Side-chain changes in a minibinder against a histidine phosphatase family protein

The target is a histidine phosphatase family protein from Robiginitomaculum sp., and its sequence, possibly a single domain, is: MKAHQTTSKSGAKPGRLVLARHGKPALDRSKWISSKGYYHWWRAYEAGGLMQGSTAPETLREIAAASDVIICSTRRRAIETAYALVPEDQVTQFEVFVEAALPAPPLPLVRFLPSVWDTLSRVLWWLGMSRDEESKAQAETRAFAAVTELERQAQNGQNVLLCAHGWFNRMMRPVLQARNWDCVYDGRDRYWSYRIYEKKP

The site centres on a largely hydrophobic target helix bearing V116, T119, L120, V123, L124, W126 and L127. A loop containing L107, V110 and F112 precedes it, and nearby W167 and M171 adjoin a charged patch of R170, R188, D189 and R190.

The starting binder is a helical protein of 87 residues: MAKLTPEERRRLFGTPFPPAEIVRDLPLPPELKRAMERHFEAAESGEDVDEAGEELFDIMMKYSEGGLSPEQARAARARLERLAEES

Here is the predicted structure of the unmutated complex.
Amino acid sequence: MKAHQTTSKSGAKPGRLVLARHGKPALDRSKWISSKGYYHWWRAYEAGGLMQGSTAPETLREIAAASDVIICSTRRRAIETAYALVPEDQVTQFEVFVEAALPAPPLPLVRFLPSVWDTLSRVLWWLGMSRDEESKAQAETRAFAAVTELERQAQNGQNVLLCAHGWFNRMMRPVLQARNWDCVYDGRDRYWSYRIYEKKP
Amino acid sequence: MAKLTPEERRRLFGTPFPPAEIVRDLPLPPELKRAMERHFEAAESGEDVDEAGEELFDIMMKYSEGGLSPEQARAARARLERLAEES
Repeated sequence: MKAHQTTSKSGAKPGRLVLARHGKPALDRSKWISSKGYYHWWRAYEAGGLMQGSTAPETLREIAAASDVIICSTRRRAIETAYALVPEDQVTQFEVFVEAALPAPPLPLVRFLPSVWDTLSRVLWWLGMSRDEESKAQAETRAFAAVTELERQAQNGQNVLLCAHGWFNRMMRPVLQARNWDCVYDGRDRYWSYRIYEKKP
Repeated sequence: MAKLTPEERRRLFGTPFPPAEIVRDLPLPPELKRAMERHFEAAESGEDVDEAGEELFDIMMKYSEGGLSPEQARAARARLERLAEES
């Protein structure tokens, strides 16, 4: 008997997908900074982990306990989010789930809070100002690849939890919808929030 | 790395430019401009920041499906480049 030759159930319903946003990063948002300051601030954000003492919400812990597959992006804040939910040896990292770029807008003589720079950067990036970073069009292509990976993980009825990022998780939603995934729970976009998707029959 | 004093920064970089002035004249949909302005206000006050951010994301995703015209995108970029030269 072939112990690992699966009798694949062609047409078997995939497991559910839960796409969670990482917990709160440990970075100061209170200072007015220049465009160059934002460039460095965003890179520190991308390299950084969660605020010390962060704890995952109970509902997300329950979801993690009920999940067969736990995956995350390769960003430290996403990895630490997954590690807050399950033992480290149960987590697989995928680069395809990293956050979309936030290039610093070219405004050298003004100062804004990081949140304001985030908004200006995202709008300009969306308008096509990628500044040597991943473009919107490239991120949209990556969203298709990311959904394909989620579907692979959900094969054989496996329930999947992804720990990743706010904007890129939202970029995957129209792709999921086009592939007949229904968003059955929408926890919006705050830290530790999640959305649950189920494949339509 | 040498730090600039606050007075040196004001002399070199000026006072903070209100972010609402940056978006006012951009050729973007009015709904998007209002959402950006609400997010800027929330960021400065520290109140309702998450709600304003979620509203902005929803509006941007709505226009992402229809897209901004290339003309609107070029005009917005040109405006920001001019502001960068003036600031």

All structures and effects on binding described here are computed, so they are plausible estimates rather than measurements. Each trial mutates the baseline, the best binder so far, and is compared with it.

In trial 1, R9E/F40V lowers predicted affinity. Binder F40, in helix 3, lies against target V116, T119 and L120, whereas the smaller valine reaches only T119. Binder L56 and M60 also lose contacts with the same target helix. Position 9 has no steady contact in either form, so poorer packing at 40 is the likelier cause, although the mutations are not separated.

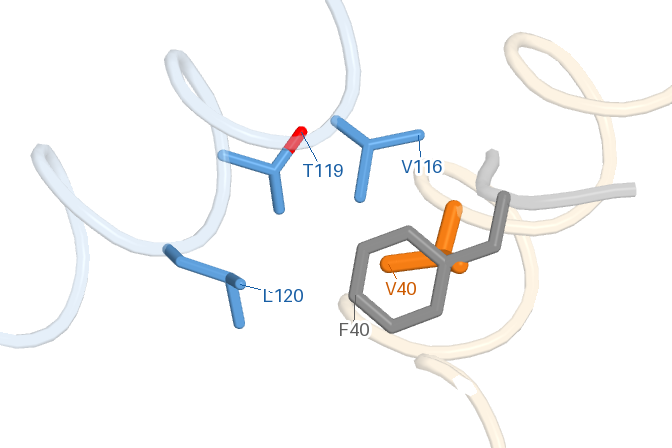
F40V beside target V116, T119 and L120, with the old side chain gray, the new one orange and target residues blue. Dashes in these pictures mark polar contacts in a single prediction; the text follows the consensus of the predictions, so the two can differ.

Trial 2 makes L28F, and the modelled interaction gets weaker. This binder loop residue trades target L127 for V123, while binder L32, Y63 and L68 all lose contact with target W126. The bulkier ring seems to disturb the packing around it.

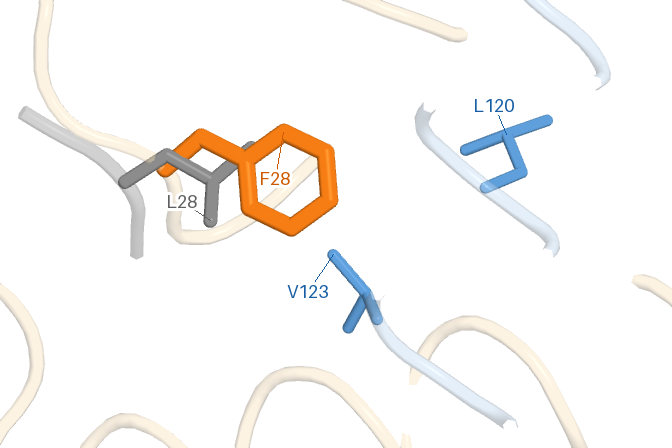
L28F near target L120 and V123, with the old binder laid onto the new pose.

With M61F in trial 3, predicted affinity rises. The methionine, in binder helix 4, touches target W167 and R170, and phenylalanine keeps both while reaching M171. A flat ring plausibly suits this surface of tryptophan, arginine and methionine. Binder S64 also gains a hydrogen bond to target W126. M61F enters the baseline.

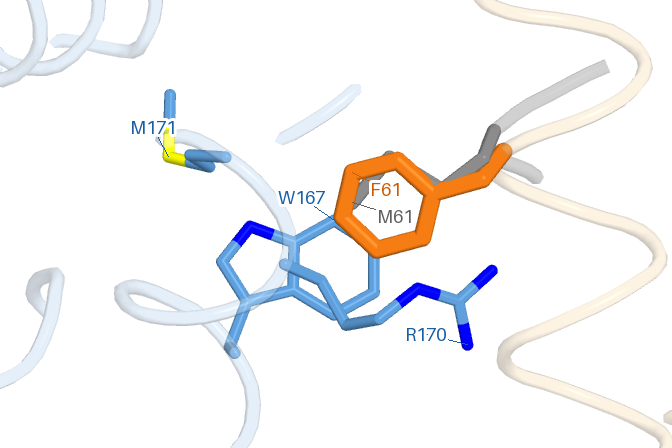
M61F with target W167, R170 and M171.

M36D, in trial 4, makes the modelled interaction far weaker. Binder M36 extends from helix 3 onto target T119 and V123. The variant cannot be placed reliably on the target, so its contacts are unknown, but burying a short, charged side chain against this surface is probably costly.

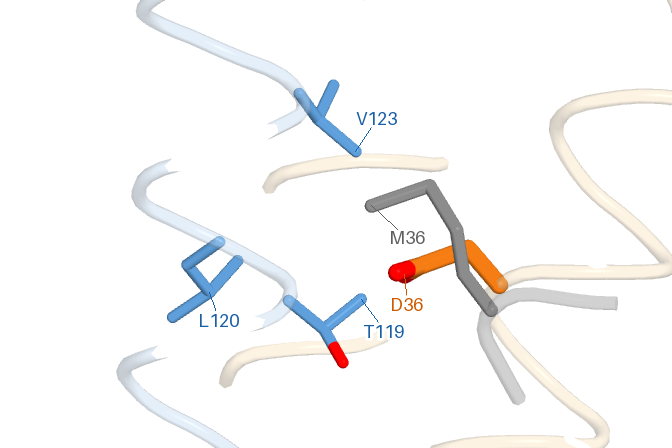
M36D with target T119, L120 and V123.

Trial 5 introduces F61E and leaves predicted affinity about the same. Glutamate replaces the ring's contacts with salt bridges to target R170 and R173. Position 61 apparently can use either the hydrophobic or the basic side of its surroundings. The baseline keeps phenylalanine.

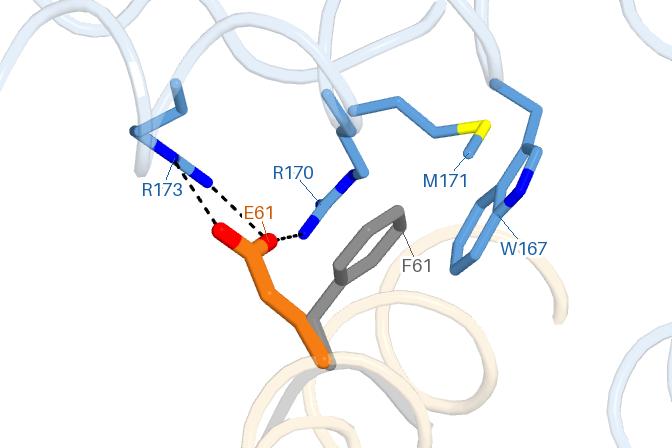
F61E with target W167, R170, M171 and R173.

In trial 6, F17D/M60F weakens the modelled interaction. Aspartate in the binder loop gives up the contact F17 makes with target V110. In helix 4, F60 meets the same target residues as methionine (R122, V123, W126 and W167), but the hydrogen bond from binder S64 to W126 disappears. Either the lost hydrophobic contact or crowding by the rigid ring could be responsible.

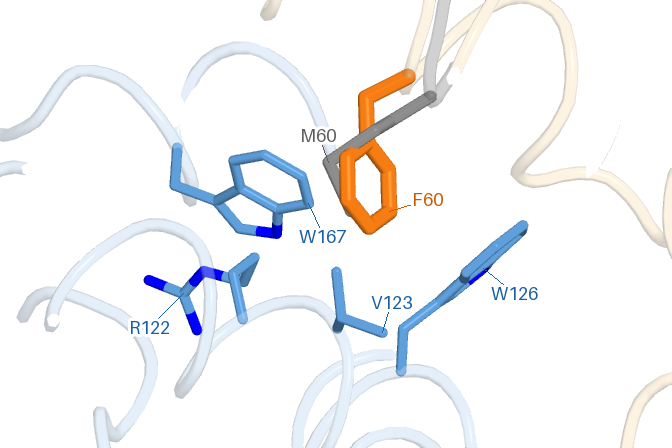
M60F with target R122, V123, W126 and W167.

Trial 7 combines P19Y/Y63R, and predicted affinity falls. Both positions keep their target partners: F112 and V116 for residue 19 in helix 2, and W126 for residue 63 in helix 4. Binder I22 loses target L120, and binder E54 approaches the like charge of target D189, but the contacts do not clearly implicate either mutation.

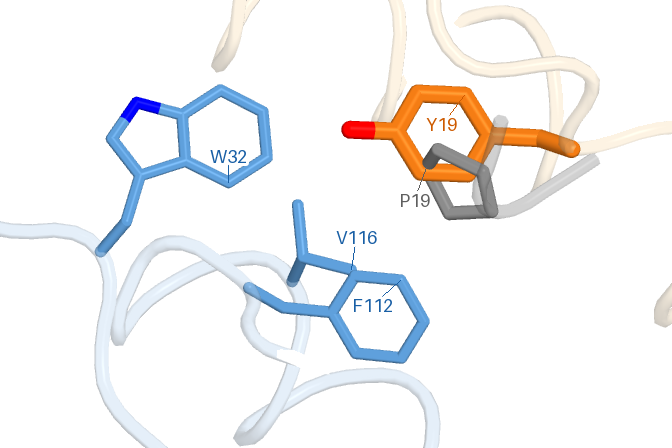
P19Y with target W32, F112 and V116.

After F13Y in trial 8, the modelled interaction is essentially unchanged. Binder F13, in helix 1, touches target W32 and R111, while tyrosine retains only W32. The R111 contact therefore appears to matter little, and F13 stays.

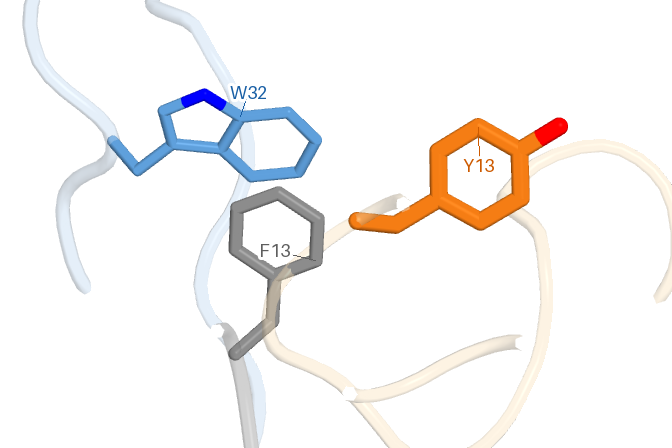
F13Y near target W32, with the old binder laid onto the new pose.

For F40R/F61R, trial 9, predicted affinity falls sharply. No dependable bound arrangement emerges to show what the arginines touch. One would bring charge against target V116 and L120, and the other would face the positive target R170. Both are chemically unfavorable, but their shares of the loss are unknown.

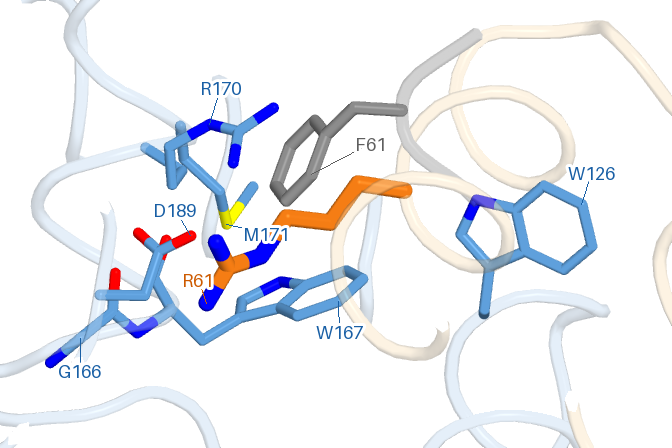
F61R near target W167, R170 and M171, with the variant laid onto the earlier design's pose.

Trial 10, P19Q/M60I, holds predicted affinity roughly level. Glutamine keeps the proline's partners, adds target W32 and L113, and hydrogen bonds to the L113 backbone. The shorter, branched isoleucine at 60 retains target V123 and W167 but loses R122 and W126. A gain may be offsetting a loss, and neither mutation is kept.

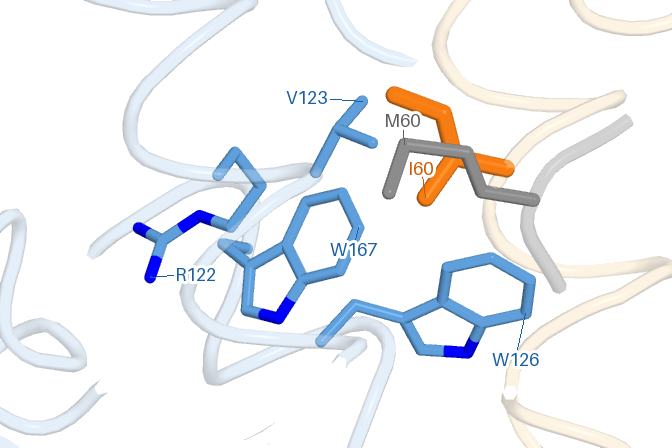
M60I with target R122, V123, W126 and W167.

With F57K/F61M in trial 11, the modelled interaction gets weaker. Binder F57, in helix 4, rests against target W167 and D189. Lysine keeps these contacts but brings its positive charge near target R21 and R170. Methionine at 61 gives up target M171, reversing trial 3, which may explain the decline without any cost from lysine.

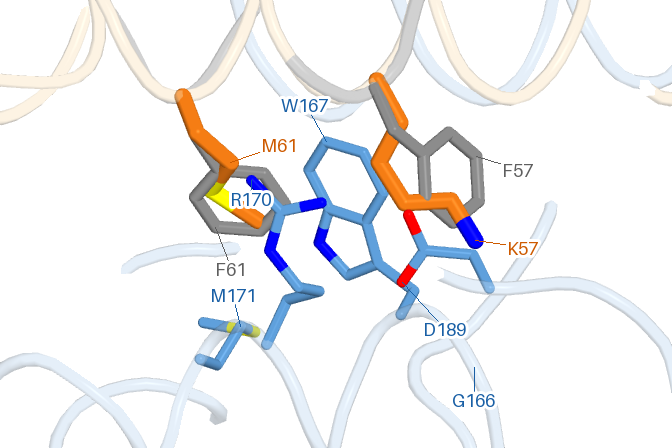
F57K/F61M with target W167, R170, M171 and D189.

In trial 12, F17I/L80F raises predicted affinity. Isoleucine at 17 preserves the contact with target V110. In binder helix 5, L80 touches only target L124, whereas phenylalanine also reaches P106, L107 and M129. Fuller coverage of this hydrophobic patch is a plausible explanation, though neither mutation is tested alone. Both join the baseline.

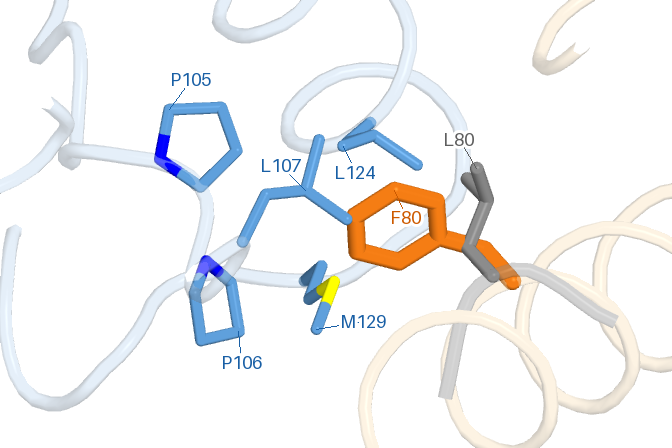
L80F with target P106, L107, L124 and M129.

Trial 13 makes E54I/R77F, which weakens the modelled interaction. Isoleucine in helix 4 cannot reproduce the salt bridges from E54 to target R188 and R190, or its hydrogen bonds to the target backbone, although binder E51 takes over the bridges. In helix 5, F77 touches target L124 and M129 but lacks the arginine's hydrogen bond to the L127 backbone. Either set of polar losses may contribute.

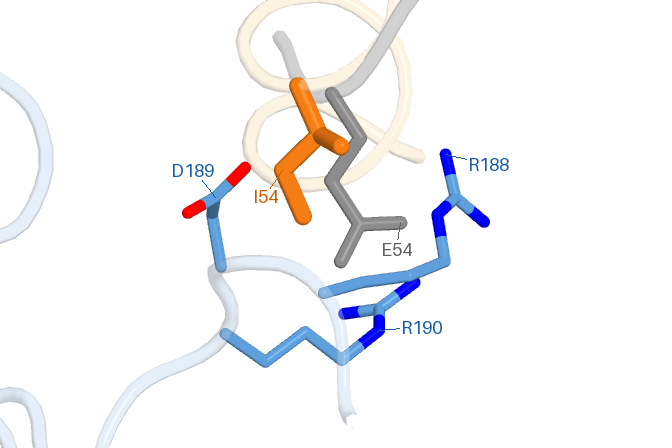
E54I with target R188, D189 and R190.

E54R/E81L, in trial 14, leaves predicted affinity about where it was. Arginine at 54 forfeits the salt bridges and sits by the like charge of target R188, while residue 81 in helix 5 goes from grazing target M129 to grazing P106. The contacts do not explain this tolerance, which suggests that the E54 network contributes less than its appearance implies. The baseline is retained.

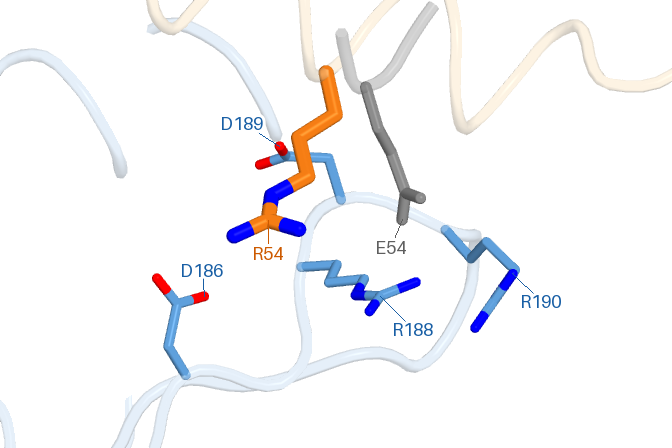
E54R with target D186, R188, D189 and R190.

Trial 15 pairs E54D/F61V, and the modelled interaction becomes much weaker. Aspartate keeps only a contact with target R190, and valine no longer reaches target M171. The binder also shifts, separating its I17, P19 and L28 from target V110, V116 and L127, respectively. Shortening both side chains may unseat helix 4, and trial 14 argues against blaming the lost salt bridges alone.

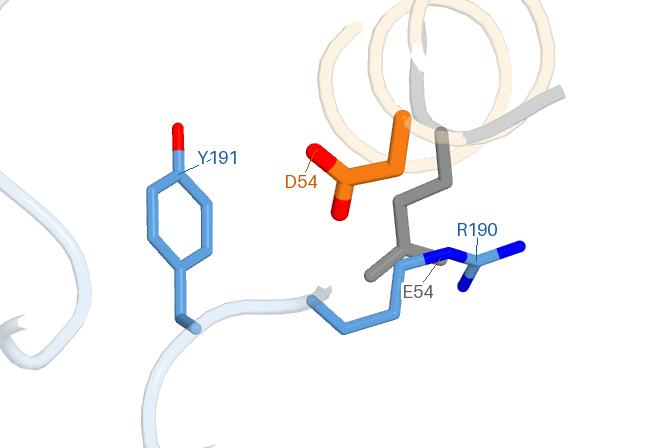
E54D near target R190 and Y191, with the old binder laid onto the new pose.

With I22L/S87I in trial 16, the modelled interaction gets stronger. Residue 22, in binder helix 2, contacts target F112 before and after. The terminal residue 87 only brushes the target loop around L107 and L109 in either form. Isoleucine may suit that nonpolar loop better than serine, but the contacts offer no clear explanation. Both mutations are carried forward.

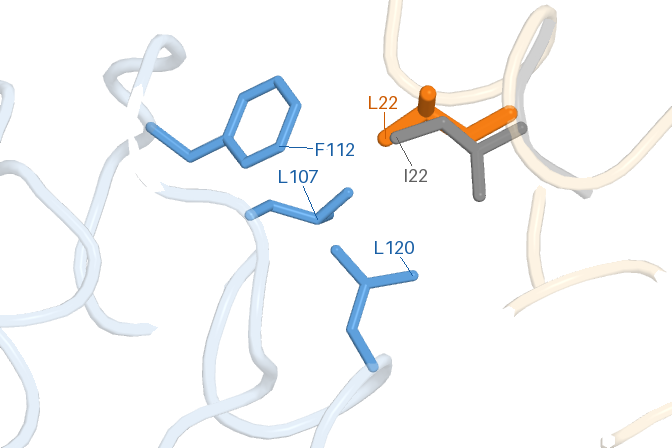
I22L with target L107, F112 and L120.

In trial 17, V23L/L28M causes a large fall in predicted affinity. Residue 23, in helix 2, loses its faint contact with target L120. Methionine at 28 only skims target V123 and L127, where leucine sits against L127, and binder R77 also loses its packing against L127. Looser coverage there may contribute, though these changes seem modest for so large an effect.

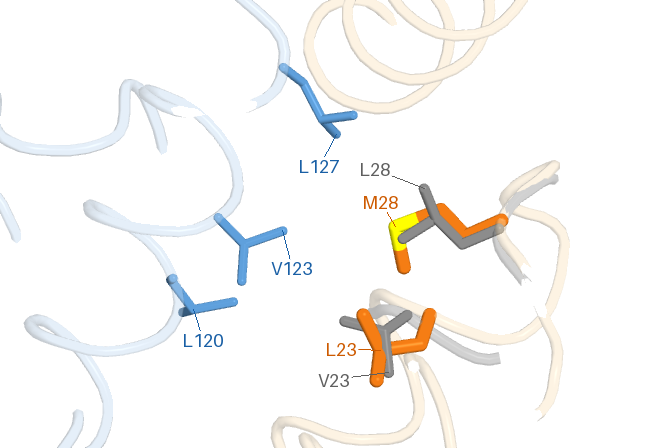
V23L/L28M with target L120, V123 and L127.

The best design overall comes from trial 16 and carries F17I/I22L/M61F/L80F/S87I. Its interface is modelled with confidence, and its predicted affinity is far above that of the starting binder. Its sequence is: MAKLTPEERRRLFGTPIPPAELVRDLPLPPELKRAMERHFEAAESGEDVDEAGEELFDIMFKYSEGGLSPEQARAARARFERLAEEI

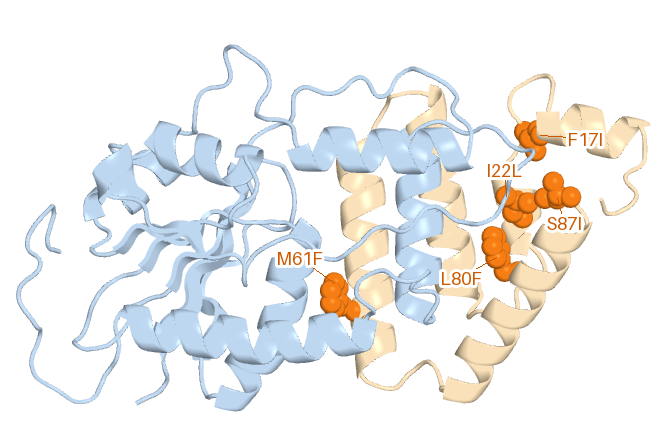
The final complex, with the target pale blue, the binder pale orange and side chains that differ from the start as orange spheres.

The predictions favor a binder that covers the target's central helix with well-fitted nonpolar side chains. Binder M36 and F40 meet the surface around target T119, M60 spans from target V123 to W167, and leucine is the best residue tried at 28. Binder H39, S64 and R77 add hydrogen bonds to target T119, W126 and the L127 backbone. Beside this core, binder position 61 does best with phenylalanine against target W167 and M171, or equally with glutamate paired to the neighboring arginines. Phenylalanine at 80 is favored together with isoleucine at 17, as is leucine at 22 with isoleucine at 87.

The predictions disfavor aspartate at binder position 36 and a bulky ring at 28. Paired mutations also caution, less directly, against a small or positively charged residue at 40 or 61, and against V23L with L28M. Tyrosine at 13 is tolerated, and the salt bridges from position 54 appear dispensable in at least one combination, so preserving the fit along the hydrophobic helix comes first.